# Designing a nanobody against a molybdopterin synthase sulfur carrier

The target is the sulfur carrier subunit of molybdopterin synthase from Chloroflexota, a small protein that supplies sulfur for making the molybdenum cofactor.

Target sequence: MLVKVKLFATLRKYLPGATLGTAVDFEVQEGSSLLDLFALLNIPAEEVKLTYVNGIYCDPETILNNADEVGIFPPVGGG

The binder is a nanobody, whose framework supports the loops CDR1, CDR2 and CDR3.

Starting sequence: EVQLVESGGGVVQPGGSLRLSCVASRIPVRDLNIAWYRQTPGNQRDWLATIASGGNTAYADSVKGRFTVSRDNAKNTVYLQMNSLRPEDTALYYCRDQLSGYWGQGTLVTVSS

Backbone model:
Amino acid sequence: MLVKVKLFATLRKYLPGATLGTAVDFEVQEGSSLLDLFALLNIPAEEVKLTYVNGIYCDPETILNNADEVGIFPPVGGG
Amino acid sequence: EVQLVESGGGVVQPGGSLRLSCVASRIPVRDLNIAWYRQTPGNQRDWLATIASGGNTAYADSVKGRFTVSRDNAKNTVYLQMNSLRPEDTALYYCRDQLSGYWGQGTLVTVSS
């Protein structure tokens, strides 16, 4: 199934070459969770502060569906 | 921009094996997220397997246990090892760079007794 993934700030290093501000279409196994997506992309869970799915903030155990739009945010320092 | 060229397709008997290659140019394969797809006439391309830039892999249920995606960073190549092939695996096989959306030209696999 296809999900649209947008990595923010320092997390963009886990998709090198991605265009700033654009989501990347990414194929995952049916029934994958956000945690499974992090693992596929080699993103340590401790580097993730917030995840949204279709504009709604979600827990990492959330199961993804085809065409979901996923935003993944790191902890941001004061800034 | 990345360029991808598939090869290794051919005719094989049921139960046989093939290894497909996807050679990348202009960008190191360790920085790419490459997925394999296949297509039969009149149908959409079906996703089969992904190897992410970090080396982690994912598989569609239909091929899990029979197909293995891997890469050789020195040869800038992603492989699809296909085992226990069936007539239903007959298709045109493509690799795709997930970030750019670039598709290779495809390589034909025919599984026929």

Residues are numbered sequentially along each chain, not by an antibody scheme. All structures and binding changes here come from a model's assessment of each interface, not from measurement.

The site on the target includes a strand from Val24 to Val28, followed by Gln29. Around it lie a loop from Leu15 to Ala18 and a helix bearing Ala39 and Leu40, with Asn42 just beyond.

At the start, the binder's Asn33 and Gln98 lie against target Phe26, and its Leu99 against Gly17, Ala18 and Val24. Binder Ala52, Asn56 and Ala58 gather around target Leu40. From the framework, Tyr37 hydrogen-bonds to target Glu27, Trp47 covers Glu27 through Gln29, and Asp61 and Lys64 hydrogen-bond to Gln29.

Each variant is built from the running best, initially the starting design, and compared with it. All substitutions are in the binder.

## Variant 1: D31M

What does methionine in place of CDR1's Asp31 do?

Prediction: Computed binding goes down. Aspartate only grazes target Pro16, and with methionine the model cannot place the binder reliably. So marginal a contact does little to explain the loss. The starting design remains the running best.

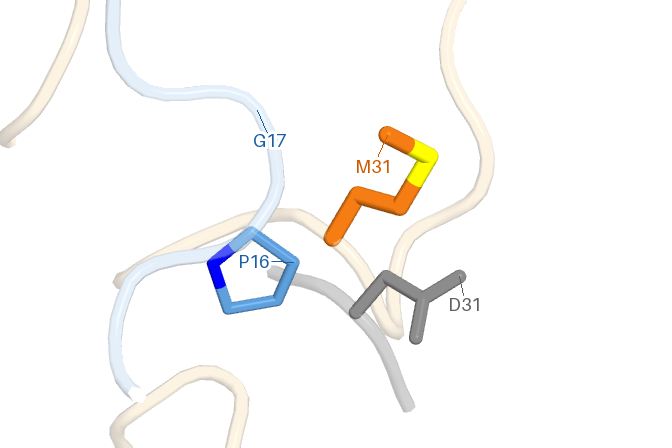
D31M near target Pro16 and Gly17, with the old side chain gray, the new one orange and target residues blue, as in all close-ups. Here and below, any dashes link polar atoms that lie close in one sampled model; some don't hold up in repeat predictions, and the text doesn't count them.

## Variant 2: T57D and Q98R

How do aspartate in CDR2 and arginine in CDR3 fare together?

Prediction: The modelled interaction gets weaker. Thr57 brushes target Leu40 and Gln98 rests on Phe26, but the variant has no dependable pose. Charges may be costly beside these nonpolar side chains, though either substitution could be responsible. Neither is kept.

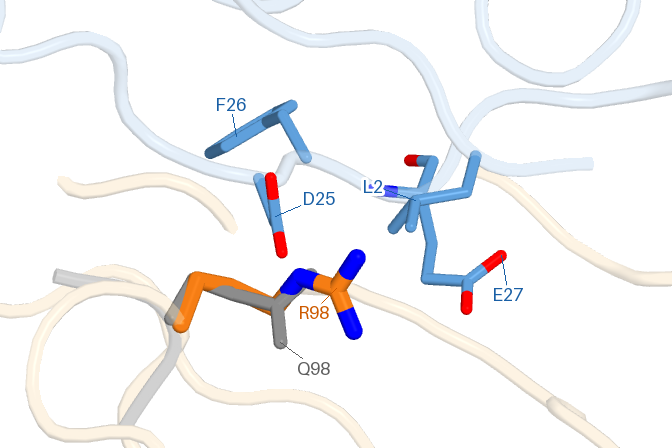
Q98R laid onto the earlier pose, beside target Leu2, Asp25, Phe26 and Glu27.

## Variant 3: S53P and Q98M

What follows from proline in CDR2 and methionine in CDR3?

Prediction: The pair is predicted to strengthen binding. Ser53 hardly reaches target Tyr14, whereas Pro53 sits against Leu15. Position 98 trades glutamine's contact with target Phe26 for methionine's with Asp25. Binder Asn33 and Thr50 also gain hydrogen bonds to the backbone of target Asp25 and Glu27, respectively.

Proline may stiffen CDR2 while offering leucine a nonpolar partner, but the credit cannot be divided. Both substitutions enter the running best.

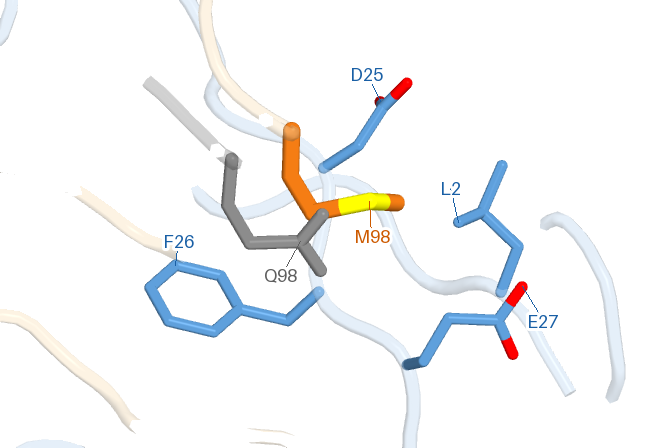
Q98M with target Leu2, Asp25, Phe26 and Glu27.

## Variant 4: N56G

What happens when CDR2's Asn56 loses its side chain?

Prediction: Computed binding drops sharply. Asparagine hydrogen-bonds to the backbone of target Ala39 and leans on Leu40, and with glycine the binder's placement becomes uncertain. This version of the binder may depend on that anchor, and Asn56 stays.

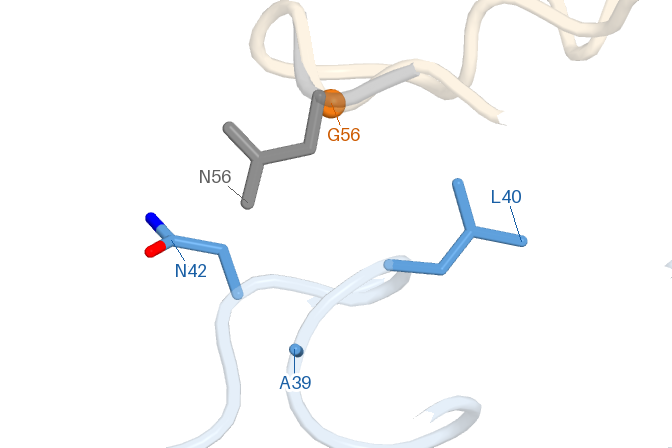
N56G laid onto the earlier pose, near target Ala39, Leu40 and Asn42.

## Variant 5: N33V

How does valine compare with asparagine at position 33 in CDR1?

Prediction: The modelled interaction gets much stronger. Valine keeps the contact with target Phe26 but gives up asparagine's hydrogen bond to the Asp25 backbone. Binder Thr50 loses its bond to the target's Glu27 backbone, while Pro53 gains contact with target Pro16.

A nonpolar side chain probably suits the phenyl ring better than an amide, which must shed water when buried. Hydrogen bonds alone are evidently a poor guide here. N33V joins the running best.

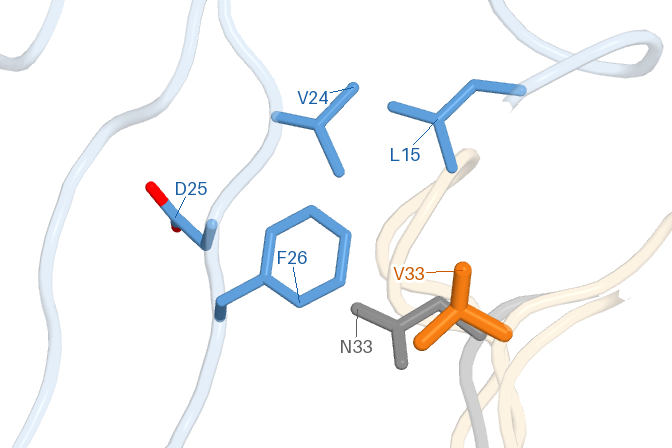
N33V among target Leu15, Val24, Asp25 and Phe26.

## Variant 6: D31Y and N56L

What comes of tyrosine in CDR1 alongside leucine in CDR2?

Prediction: Together they are predicted to weaken binding greatly. In the running best, Asp31 now rests on target Pro16, and Asn56 still engages Ala39 and Leu40. The variant yields no trustworthy arrangement. Leucine cannot replace the amide's hydrogen bond, and tyrosine may be too bulky. Both are dropped.

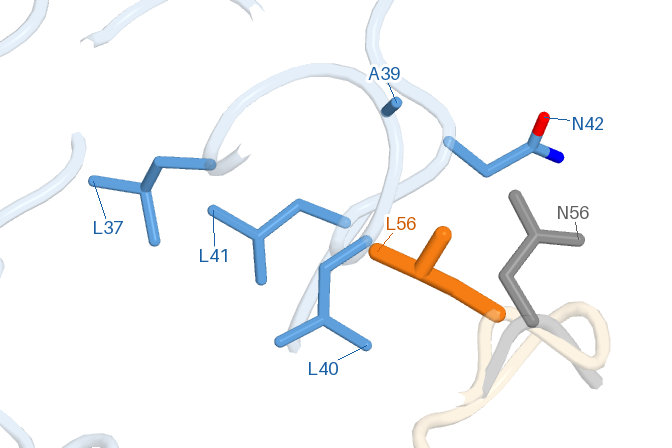
N56L laid onto the earlier pose, near target Leu37, Ala39, Leu40, Leu41 and Asn42.

## Variant 7: D31E and T50F

How does the binder respond to glutamate in CDR1 and phenylalanine in CDR2?

Prediction: Computed binding falls steeply. Asp31 lies on target Pro16 and Thr50 skims Glu27, but after the changes no convincing complex emerges. Glutamate merely lengthens an acid, so the ring at 50 is a plausible culprit, though it is not tested alone. The running best stands.

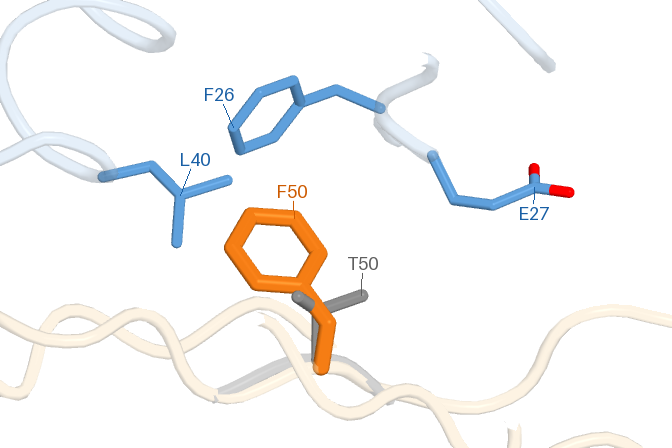
T50F laid onto the earlier pose, beside target Phe26, Glu27 and Leu40.

## Variant 8: D31G

What is the effect of trimming Asp31 to glycine?

Prediction: The modelled interaction weakens. Aspartate's contact with target Pro16 gives way to a faint touch on Gly17. This suggests that a side chain here contributes useful packing, although glycine could also loosen CDR1. The substitution is set aside.

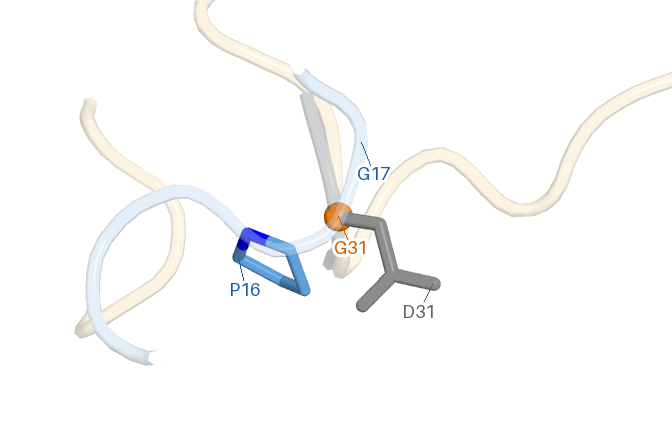
D31G beside target Pro16 and Gly17.

## Variant 9: A52E and G54S

What do glutamate and serine do within CDR2?

Prediction: Computed binding goes far down. Ala52 nestles against target Leu40, Gly54 has no consistent partner, and the variant cannot be placed with confidence. Glutamate may force bulk and charge against leucine, or serine may disfavor a backbone shape that glycine allows. Neither is retained.

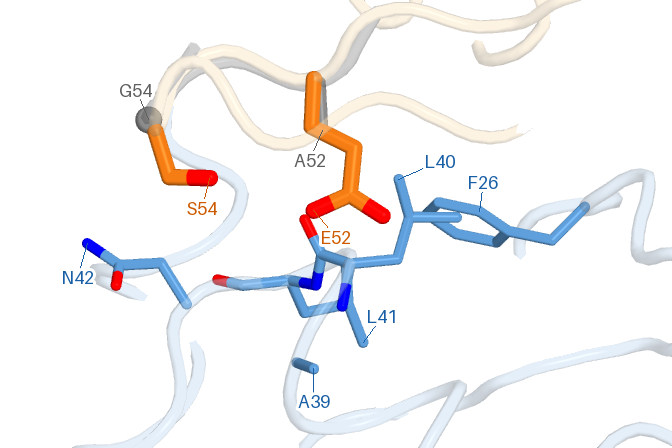
A52E and G54S laid onto the earlier pose, near target Phe26, Ala39, Leu40, Leu41 and Asn42.

## Variant 10: T50Y and T57F

What if both of these CDR2 threonines become aromatic?

Prediction: The change is predicted to weaken binding severely. Thr50 only grazes target Glu27, as Thr57 does Leu40, and with the rings present the pose is unresolved. Light contact need not mean spare room, so crowding is possible. Both threonines stay.

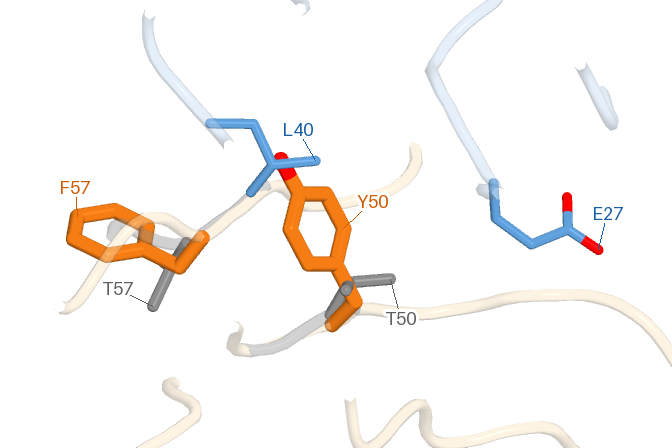
T50Y and T57F laid onto the earlier pose, with target Glu27 and Leu40.

## Variant 11: A52L and P53F

How do leucine and phenylalanine fare as neighbors in CDR2?

Prediction: The modelled interaction gets much weaker. Ala52 fits against target Leu40 and Pro53 against Leu15 and Pro16, while their replacements leave the model unsure where the binder sits. The chemistry stays nonpolar, pointing to excess size or lost proline rigidity. The running best is unchanged.

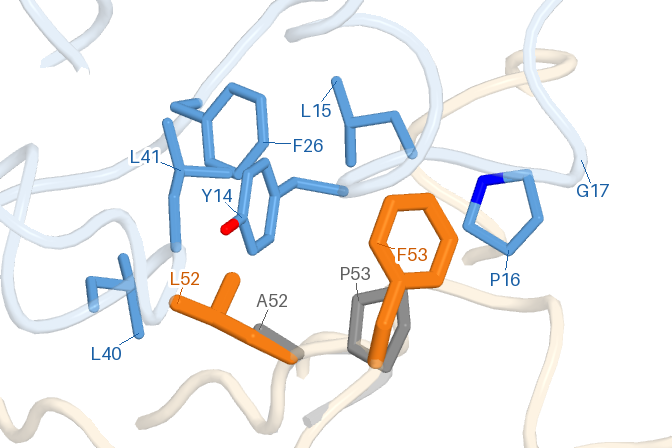
A52L and P53F laid onto the earlier pose, near target Tyr14, Leu15, Pro16, Gly17, Phe26, Leu40 and Leu41.

## Variant 12: P53T and G54F

What results from threonine and phenylalanine at these CDR2 positions?

Prediction: Computed binding declines heavily. The proline that meets target Leu15 and Pro16 is gone, a ring replaces a glycine with no regular contact, and no reliable pose remains. Proline and glycine both have unusual backbone preferences, so the loop's shape may suffer. The pair is discarded.

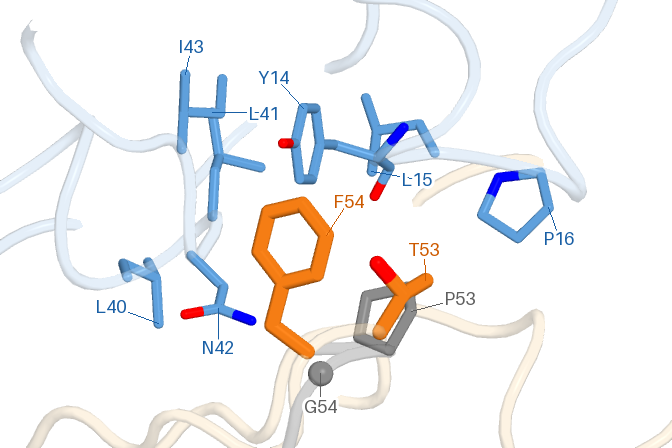
P53T and G54F laid onto the earlier pose, near target Tyr14, Leu15, Pro16 and Leu40 through Ile43.

## Variant 13: D31M and N56G

What happens when these previously tried substitutions are combined on the running best?

Prediction: Computed binding goes up. Where Asp31 meets target Pro16, methionine extends across both Pro16 and Gly17. Gly56 gives up asparagine's hydrogen bond and only brushes target Ala39 and Leu40, but the backbone of binder Gly54 gains a hydrogen bond to target Asn42.

Each substitution lowered computed binding alone, in earlier designs lacking Val33. The reversal could reflect their pairing or the changed surroundings, which may let CDR2 find another anchor. Both are carried into the running best.

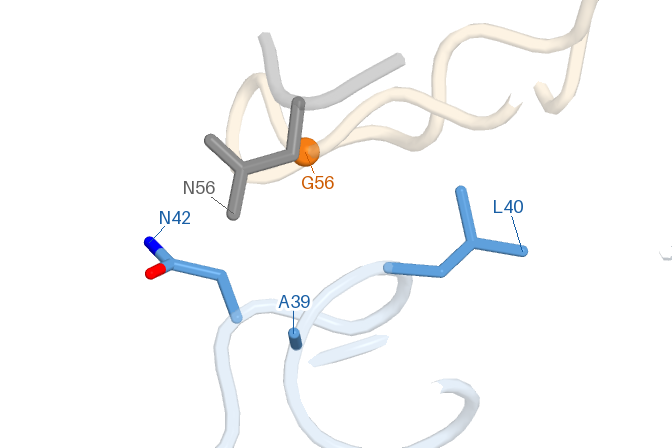
N56G beside target Ala39, Leu40 and Asn42.

## Variant 14: M31I and T57M

How do isoleucine in CDR1 and methionine in CDR2 affect the design?

Prediction: The modelled interaction becomes far weaker. Met31 covers target Pro16 and Gly17 and Thr57 skims Leu40, but neither replacement holds a consistent contact. The binder shifts, losing Gly54's bond to target Asn42. Branching at 31 or length at 57 may disturb the fit, and neither is adopted.

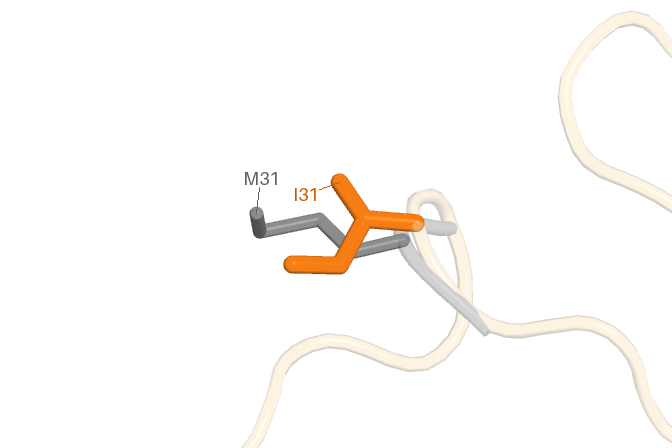
M31I with the old binder laid onto the new pose, where no target residue is close enough to be drawn.

## Variant 15: A52N

What does asparagine do in place of CDR2's Ala52?

Prediction: It is predicted to weaken binding substantially. Asparagine keeps alanine's contact with target Leu40, hydrogen-bonds to that residue's backbone and reaches Leu41. The backbone of binder Gly56 also bonds to target Asn42.

These added contacts do not explain the loss. Fitting a larger, polar group among leucines may cost more than it returns, consistent with the poorer variants carrying glutamate or leucine here. Ala52 stays.

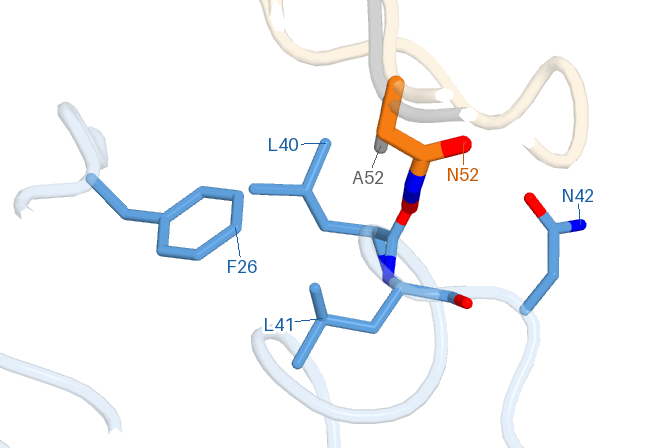
A52N among target Phe26, Leu40, Leu41 and Asn42.

## Variant 16: M31F and P53I

What follows from phenylalanine in CDR1 and isoleucine in CDR2?

Prediction: Computed binding plunges. Met31 and Pro53 together cover the target loop from Leu15 to Gly17, and without them the model finds no secure placement. Shape probably matters here as well as nonpolar character, though the separate effects are unknown. Both substitutions are left behind.

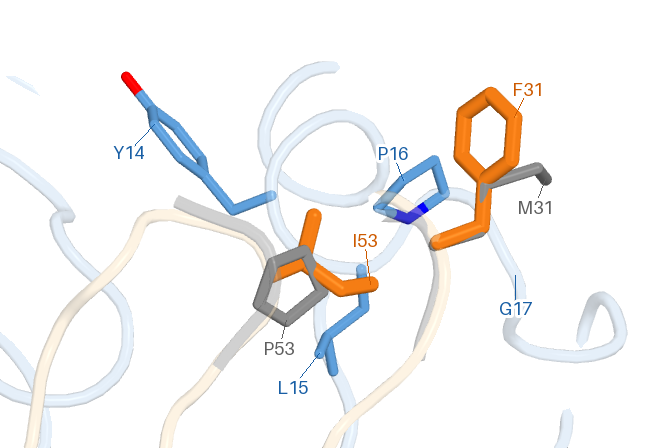
P53I and M31F laid onto the earlier pose, beside target Tyr14, Leu15, Pro16 and Gly17.

## Variant 17: M31L and T50Y

How does leucine in CDR1 fare with tyrosine in CDR2?

Prediction: The modelled interaction weakens greatly. Met31 lies over target Pro16 and Gly17, and Thr50 now rests against Leu40, but the variant's pose is uncertain. Every variant with a ring at 50 fares poorly, suggesting limited space, although each carries another substitution. The running best holds.

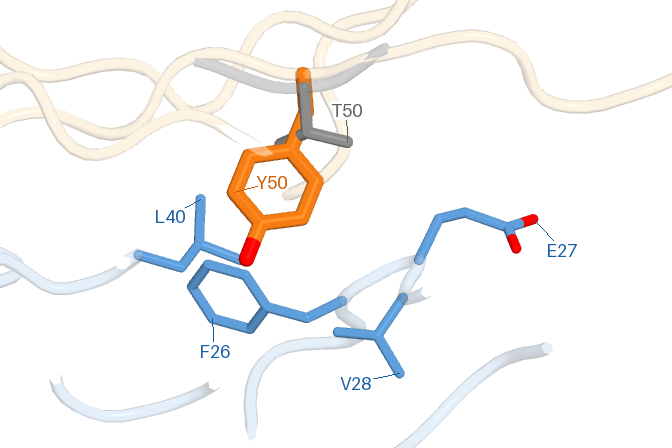
T50Y laid onto the earlier pose, near target Phe26, Glu27, Val28 and Leu40.

## The best design

Variant 13 is the overall best, carrying D31M, N33V, S53P, N56G and Q98M. Its interface is modelled with confidence, and its predicted binding is far stronger than the starting design's.

Final sequence: EVQLVESGGGVVQPGGSLRLSCVASRIPVRMLVIAWYRQTPGNQRDWLATIAPGGGTAYADSVKGRFTVSRDNAKNTVYLQMNSLRPEDTALYYCRDMLSGYWGQGTLVTVSS

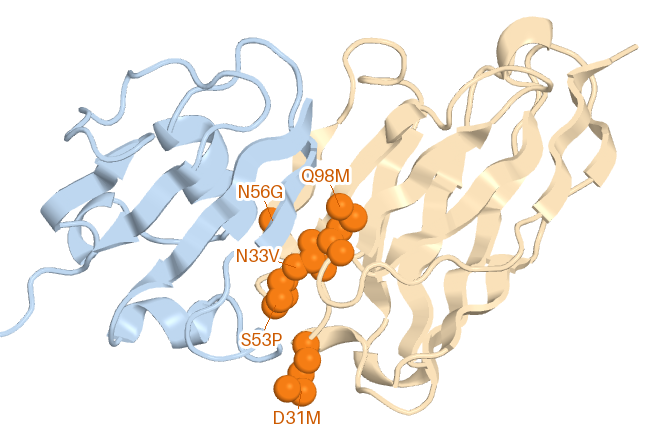
The final complex, with the target pale blue, the binder pale orange and side chains that differ from the start as orange spheres.

## What this target wants from a binder

The predictions favor compact side chains against the target's nonpolar patches. The clearest case is binder Val33 on target Phe26. Around target Leu40, they favor keeping the binder's small Thr50, Ala52 and Ala58.

At the target's Leu15 to Gly17 loop, the favored binder residues are rigid Pro53 and flexible Met31. Met31 is favored together with Gly56, in a design that already has Val33, where Gly54's backbone bonds to target Asn42. Binder Met98, introduced with Pro53, lies against target Asp25.

Binder Leu99 packs against target Gly17, Ala18 and Val24. The framework's aromatic Tyr37 and Trp47, along with Asp61, engage target Glu27 through Gln29. These contacts persist, but no substitution tests them.

The predictions disfavor enlarging Ala52 and, on evidence from paired substitutions, rings at 31 or 50, replacing Pro53, Gly54 or Thr57, and arginine at 98. Overall, they favor a close fit over added bulk or extra hydrogen bonds.